Side-chain recognition between a minibinder and a Xanthomonas OmpA-like domain

A methionine on a helix of the target, an OmpA-like domain-containing protein from Xanthomonas, lay where a strand and a helix of a 90-residue minibinder converged. All structures and binding outcomes described here were predicted by computation, and none was measured.

Target sequence: MQIIRVAAMKRLTLFAAVLLAGPAQSMSLDWRPVYFKQGHPLVGENLEDSMDNASGIQLENLQVNVSIMKKYPNVAYDLMGRANATECSPASCMMLSARRAELVYDYLLEQGIPACQIKTIIAAGTSSPIARPQDDAPPDRSVHLLVTLGKTC

Starting binder: MITLYIKKVPKSEDVSALQLILVDDDGDEVHAELIVTRKGVDQLLIFEHNRSLRPEEEEVLHKLIEKVEEKVENGEFDFTSDGIHIDLNN

Backbone model:
């Protein structure tokens, strides 16, 4: 009698357990965005000089990201670059956001992250704003790491 | 010299993808995609790239994006067909 009730409850419990385990497992992977000075990088400017790096915080945050990426080599990423509409025209902002992501990409490779961990560079220009388009907003002048389901190394 | 190959793929009434291959004289390829909406170019995607874009590749993409933005702004971008003609020499 208990076995029959347990079997029926097990089917329903298994579905509930799967739902609770799946959607409730929100791990805080503390990926730290990299922020840029308005209108930077300039042509030929390196990553460190182009970052909004008062007190060294952006480079420190980027080094934390490298450590996490090395610790979990079976995770792959996209790099999303953004720009704020106050720094450039739409086409120029698209290329600026691409250049931002590429500087971070080059840094990651230089630090020993294999290319196969990075699948796509996404240049969003001004199309994915964090702030209102008319405000100068540091969060828009950024590169973010996005976990992707693409095949890893 | 960069040769650009474009394939327009309609996604909806309001969205098209431009699938891009940039090829240099040595046969080195960059695979990319523009996501184009009624508001303009939404994203540039650069796939499985083991190096940064070179200046000549950036220039081709910048000119392409300018021309596509102009077409969308002027109502000249056809979201329903797979044909496209873009003159990068202007």
């Amino acid at each position: 009698m208990q076995i029959i009730r347990v079997a029926a409850m097990k089917r329903l419990t298994l579905f509930a357990a799967v739902l609770l385990a799946g959607p409730a497992q929100s791990m805080s992977l503390d990926w730290r965005p990299v922020y840029f000075k308005q209108g930077h990088p300039l042509v030929g400017e390196n990553l460190e000089d182009s970052m909004d790096n008062a007190s060294g915080i952006q480079l420190e945050n980027l080094q934390v990201n490298v450590s996490i990426m090395k610790k979990y080599p079976n995770v792959a990423y996209d790099l999303m670059g953004r720009a704020n509409a106050t720094e450039c025209s739409p086409a120029s902002c698209m290329m600026l956001s691409a250049r931002r992501a590429e500087l971070v990409y080059d840094y990651l490779l230089e630090q020993g992250i294999p290319a196969c961990q990075i699948k796509t560079i996404i240049a969003a220009g001004t199309s994915s704003p964090i702030a209102r388009p008319q405000d100068d907003a540091p969060p828009d002048r950024s590169v973010h790491l996005l976990v992707t389901l693409g095949k890893t190394c | 010299m960069i040769t650009l190959y474009i394939k327009k793929v309609p996604k909806s009434e309001d969205v098209s993808a431009l699938q891009l291959i940039l090829v240099d004289d040595d046969g080195d390829e960059v695979h990319a995609e523009l996501i184009v909406t009624r508001k303009g170019v939404d994203q540039l995607l650069i796939f499985e790239h083991n190096r940064s874009l070179r200046p000549e590749e950036e220039e081709v993409l910048h000119k392409l994006i300018e021309k596509v933005e102009e077409k969308v702004e002027n109502g000249e971008f056809d979201f329903t067909s797979d044909g496209i003609h873009i003159d990068l020499n202007n």

That methionine, Met94, touched Val41, Leu44 and Ile65 of the binder. The binder's fourth strand paired with the target's strand from Thr120 to Ala123, the following loop passed the target's Glu102, Tyr105 and Asp106, and the binder's first helix covered the target's Ala91 and Met95. Each step modified the current lead, the best design up to that point.

Step 1. The predicted effect of L53P, in the binder's loop, was negative, and the edit was dropped. Leu53 had both rested against the target's Glu102 and hydrogen-bonded to it through the backbone. Proline kept only the packing. It has no amide hydrogen to donate, which probably explains the lost bond and the poorer result.

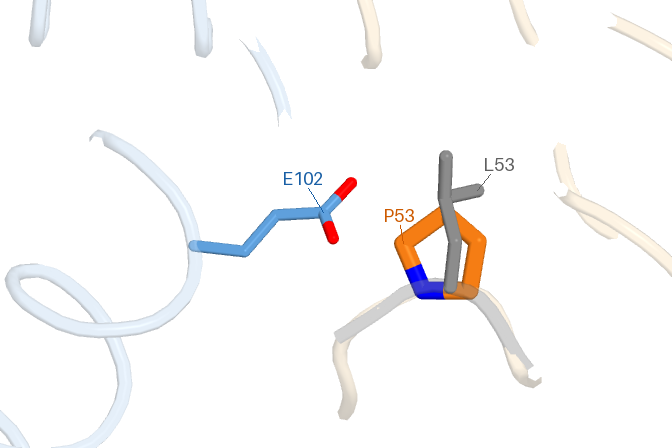
L53P is shown beside the target's Glu102, with the old side chain in gray, the new one in orange and the target in blue. Throughout, dashed lines are the polar contacts of just the one model drawn; only those that persist from model to model count as bonds in the text.

Step 2. E58A, in the binder's first helix, was favored by the calculation and gave a new lead. Glu58 had packed against the target's Met95 and formed a salt bridge with Arg99, but it also lay near the like-charged Glu102. Alanine merely grazed Met95. Relief from repulsion, perhaps helped by alanine's preference for helices, apparently outweighed the lost salt bridge.

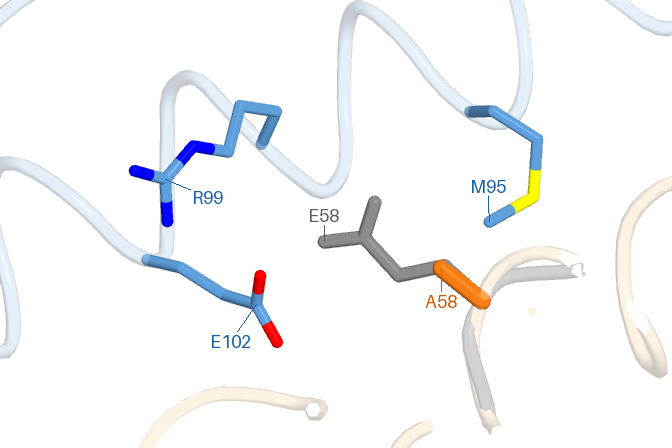
E58A is shown with the target's Met95, Arg99 and Glu102.

Step 3. With D42Y and I46Q together in the fourth strand, the variant was expected to be a far weaker binder and was discarded. Asp42 had hydrogen-bonded to the target's Ser127, while Ile46 met the target's Ile121 through both backbone pairing and packing. The variant could not be placed reliably, so its contacts are unknown. A polar glutamine may suit Ile121 poorly, or tyrosine may be too bulky, but neither edit was tried alone.

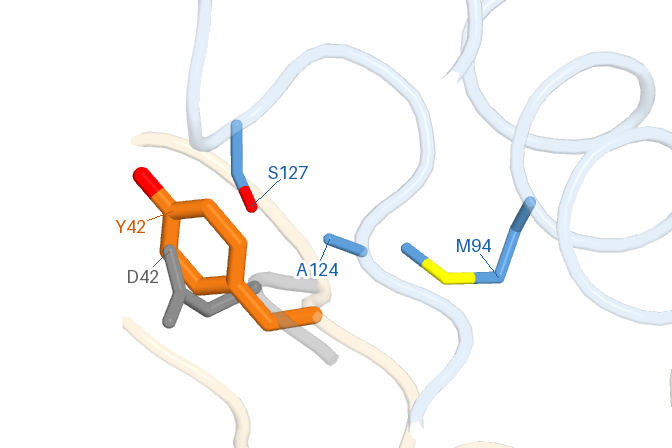
D42Y is shown near the target's Met94, Ala124 and Ser127, with the variant laid onto the earlier design's pose.

Step 4. N50K in the loop and E69N in the helix made the modelled interaction stronger, and both were carried forward. Asn50 had brushed the target's Tyr105, Leu109 and Ala115, whereas lysine brushed only Tyr105. Asn69 kept a faint contact with the target's Pro90 and just reached Ala91. Meanwhile, the binder's His49 gained packing against the target's Glu102 and Tyr105. The benefit may therefore have been indirect, and it cannot be assigned to either edit.

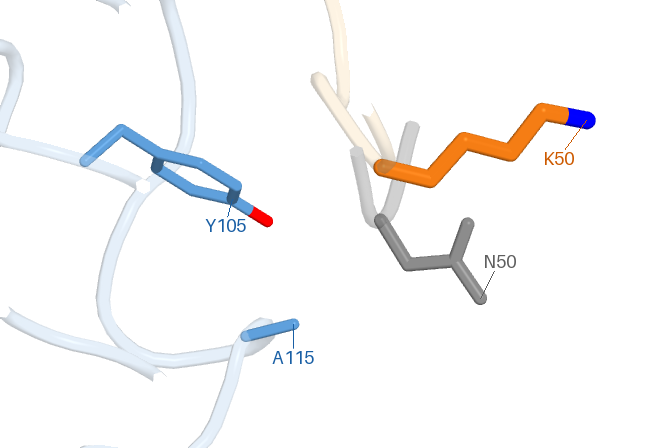
N50K is shown with the target's Tyr105 and Ala115.

Step 5. The loop edit H49P was predicted to be advantageous and joined the current lead. Histidine had lain against the target's Glu102, Tyr105 and Ile121. Proline gave up Glu102 but retained the other packing and the backbone hydrogen bond to Tyr105, which its carbonyl can accept. Its ring may have steadied the loop while offering these neighbors a nonpolar surface.

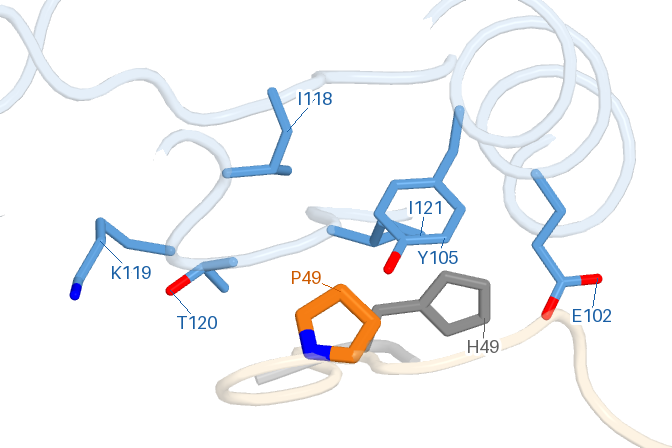
H49P is shown among the target's Glu102, Tyr105 and Ile118 to Ile121.

Step 6. K50E in the loop and E66L in the helix had a neutral predicted effect and were not kept. Where Lys50 had skimmed the target's Tyr105 and Leu109, Glu50 formed a backbone hydrogen bond to Tyr105, as did the binder's Arg51. Leu66 settled against the target's Ala91, which glutamate had hardly reached. However, the binder's His62 lost its packing against the target's Ser92, possibly offsetting these gains.

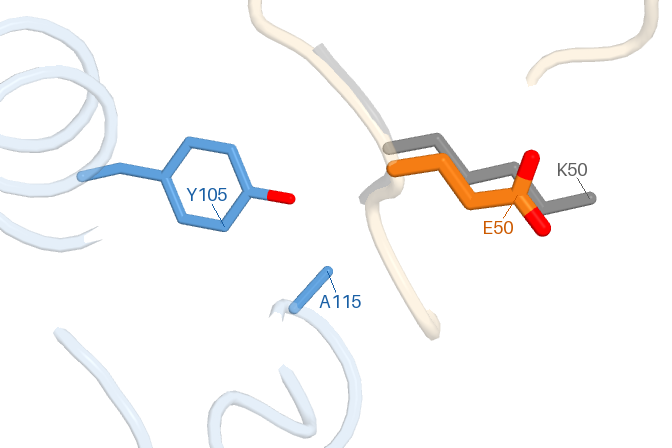
K50E is shown with the target's Tyr105 and Ala115.

Step 7. D42T, in the fourth strand, was predicted to be tolerated without gain, so Asp42 stayed. Threonine preserved the backbone hydrogen bond to the target's Ser127 and replaced the side-chain bond with packing. This suggested that the carboxylate was dispensable.

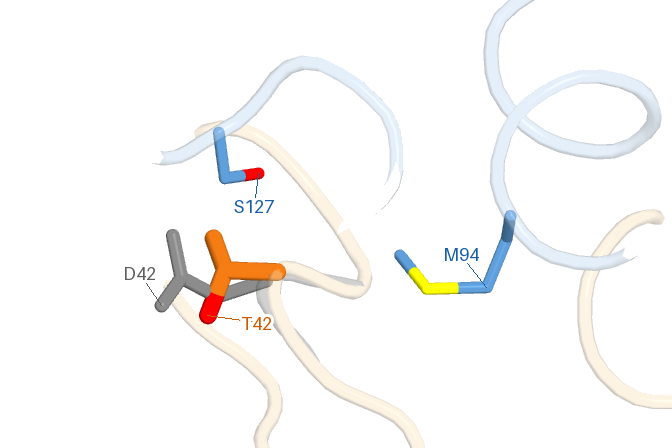
D42T is shown near the target's Met94 and Ser127, with the old binder laid onto the new pose.

Step 8. D42Q left the modelled interaction about the same, and the current lead stood. The longer, uncharged glutamine also lost aspartate's side-chain bond to the target's Ser127, leaning against that residue while the backbone bond persisted. The extra reach seemed to matter little.

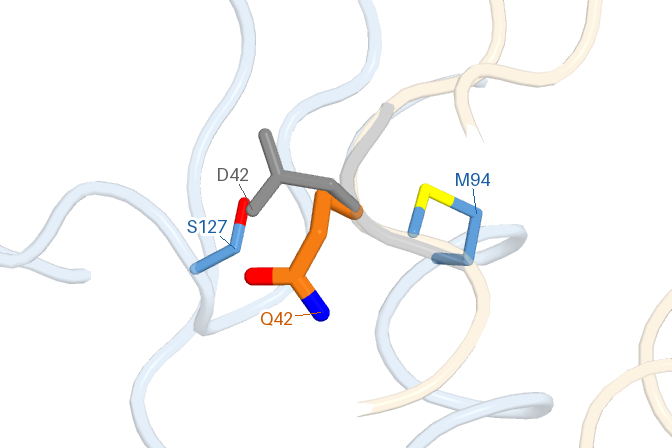
D42Q is shown near the target's Met94 and Ser127, with the old binder superimposed on the new pose.

Step 9. The calculation was indifferent to L45K, in the same strand, and the edit was set aside. Leucine had spanned the target's Thr120 and Ile122, whereas lysine lay against Thr120 alone. Its methylene groups may have stood in for part of leucine's nonpolar surface.

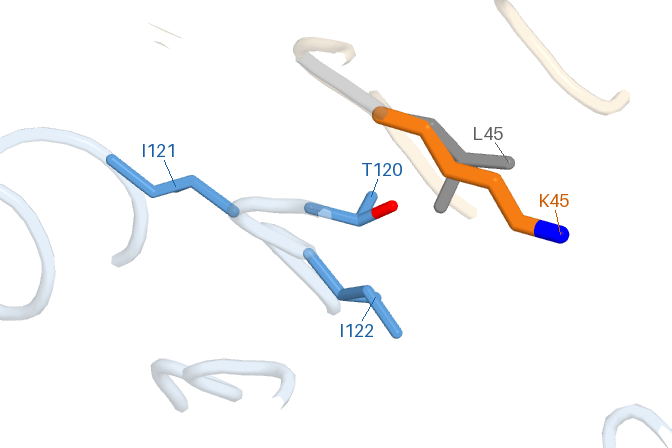
L45K is shown with the target's Thr120, Ile121 and Ile122, with the old binder laid onto the new pose.

Step 10. N69L, in the helix, was expected to give a comparable binder and was not adopted. Leucine turned asparagine's glancing contacts with the target's Pro90 and Ala91 into packing, and the binder's Val41 came back against the target's Met94. These nonpolar matches do not explain the absence of a gain.

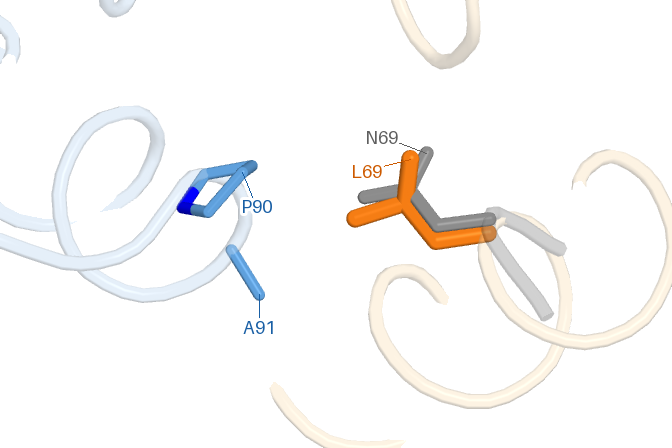
N69L is shown with the target's Pro90 and Ala91.

Step 11. F47K and E48K, where the strand enters the loop, were jointly predicted to be neutral, and neither was retained. Phe47 had rested on the target's Thr120, but Lys47 only grazed the target's Lys119. Lys48 lost glutamate's salt bridge to Lys119 yet kept the backbone pairing, which may have mattered more than either side chain.

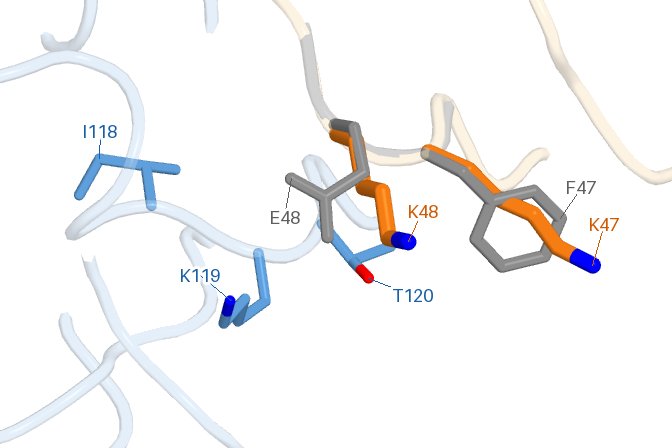
F47K and E48K are shown with the target's Ile118, Lys119 and Thr120.

Step 12. S52N, in the loop, was neither favored nor disfavored by the calculation, so serine remained. Both residues packed against the target's Glu102 and hydrogen-bonded to Asp106. Either small hydrogen-bond donor appeared to suit this acidic patch.

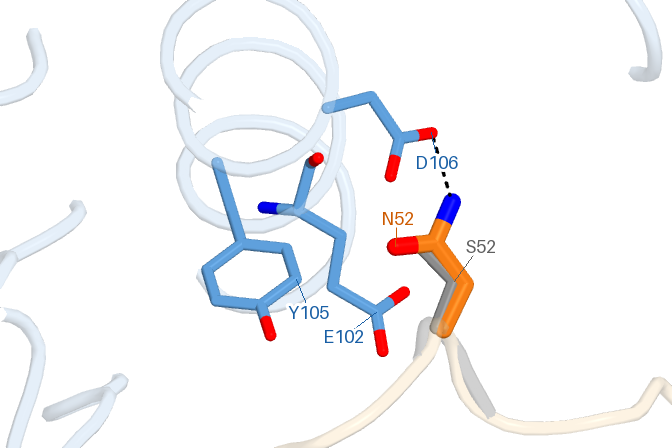
S52N is shown near the target's Glu102, Tyr105 and Asp106, with the old binder superimposed on the new pose.

Step 13. The predicted effect of D42E was negligible, and the current lead was unchanged. Glutamate preserved the charge on the strand but behaved like threonine and glutamine, keeping the backbone bond to the target's Ser127 and trading the side-chain bond for packing. Charge thus seemed unimportant here.

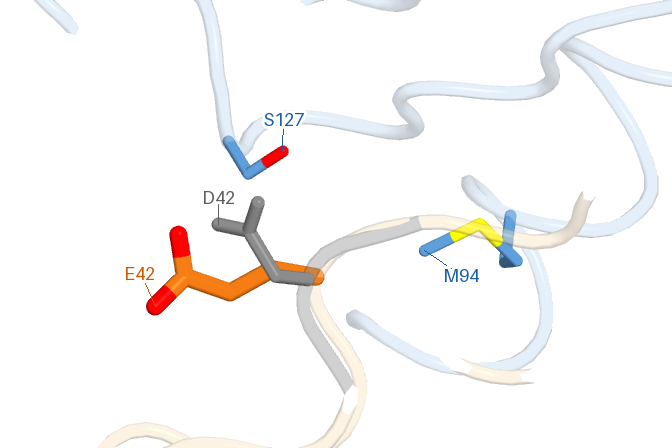
D42E is shown with the target's Met94 and Ser127.

Step 14. With E66R in the helix, the modelled interaction held steady, and the edit was not carried forward. Arginine lay against the target's Ala91, which glutamate had scarcely touched. Alanine offers no charged partner, which may be why reversing the charge made little difference.

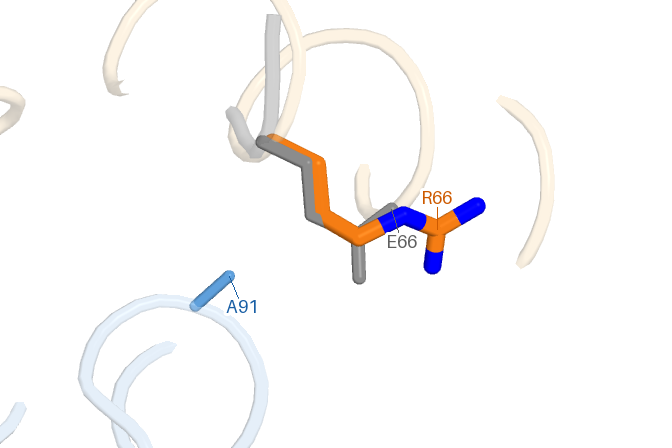
E66R is shown beside the target's Ala91.

Step 15. Q43M, in the fourth strand, was predicted to be tolerated but no better, and glutamine stayed. Both side chains packed against the target's Ile122, suggesting that glutamine's aliphatic stem already supplied enough nonpolar surface.

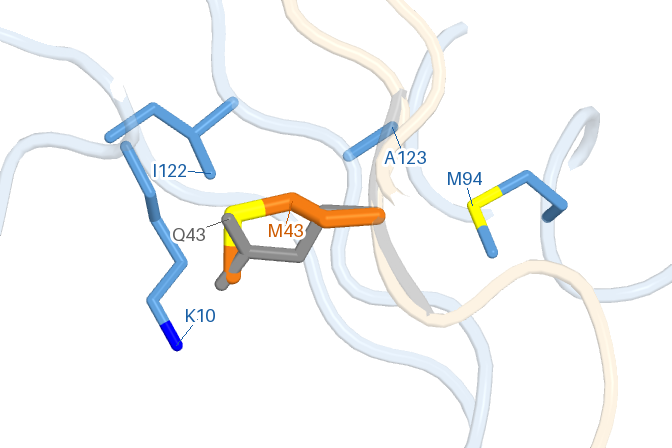
Q43M is shown near the target's Lys10, Met94, Ile122 and Ala123, with the old binder laid onto the new pose.

The best design was the lead from step 5, carrying H49P, N50K, E58A and E69N. It was expected to be a far stronger binder than the starting design, and its interface was modelled with confidence.

Final binder: MITLYIKKVPKSEDVSALQLILVDDDGDEVHAELIVTRKGVDQLLIFEPKRSLRPEEAEVLHKLIEKVNEKVENGEFDFTSDGIHIDLNN

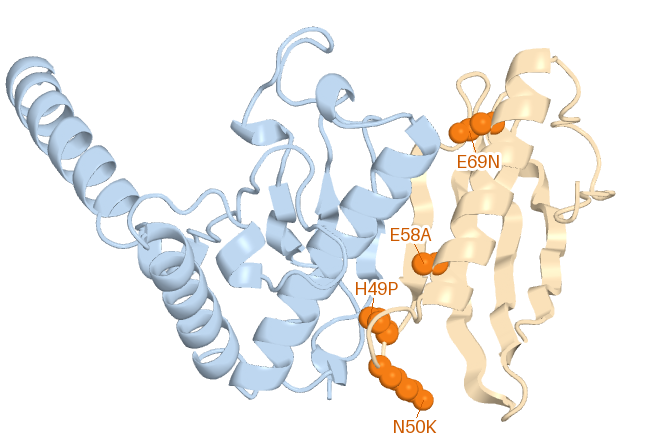
The whole final complex is shown with the target in pale blue, the binder in pale orange and the side chains that differ from the start as orange spheres.

For this target, the predictions favored a binder whose Leu44, Ile46 and Glu48 paired backbone to backbone with the target's Ala123, Ile121 and Lys119. Nonpolar side chains at binder positions 44, 46, 61 and 65 covered the target's Met94, Met95, Ala91 and Ile121, while the binder's His62 hydrogen-bonded to the target's Ser92, although none of these positions was edited alone. In the binder's loop, the predictions favored proline at 49, a small donor at 52 and a free backbone amide at 53. In its helix, they preferred a small, uncharged residue at 58, and Asn69 was favored jointly with the loop's Lys50. Binder positions 43, 45, 47, 48 and 66 accepted other side chains, and 42 accepted several polar ones. The choices to avoid, by the same predictions, were proline at 53, glutamate at 58 near the target's Glu102, and the combination of tyrosine at 42 with glutamine at 46.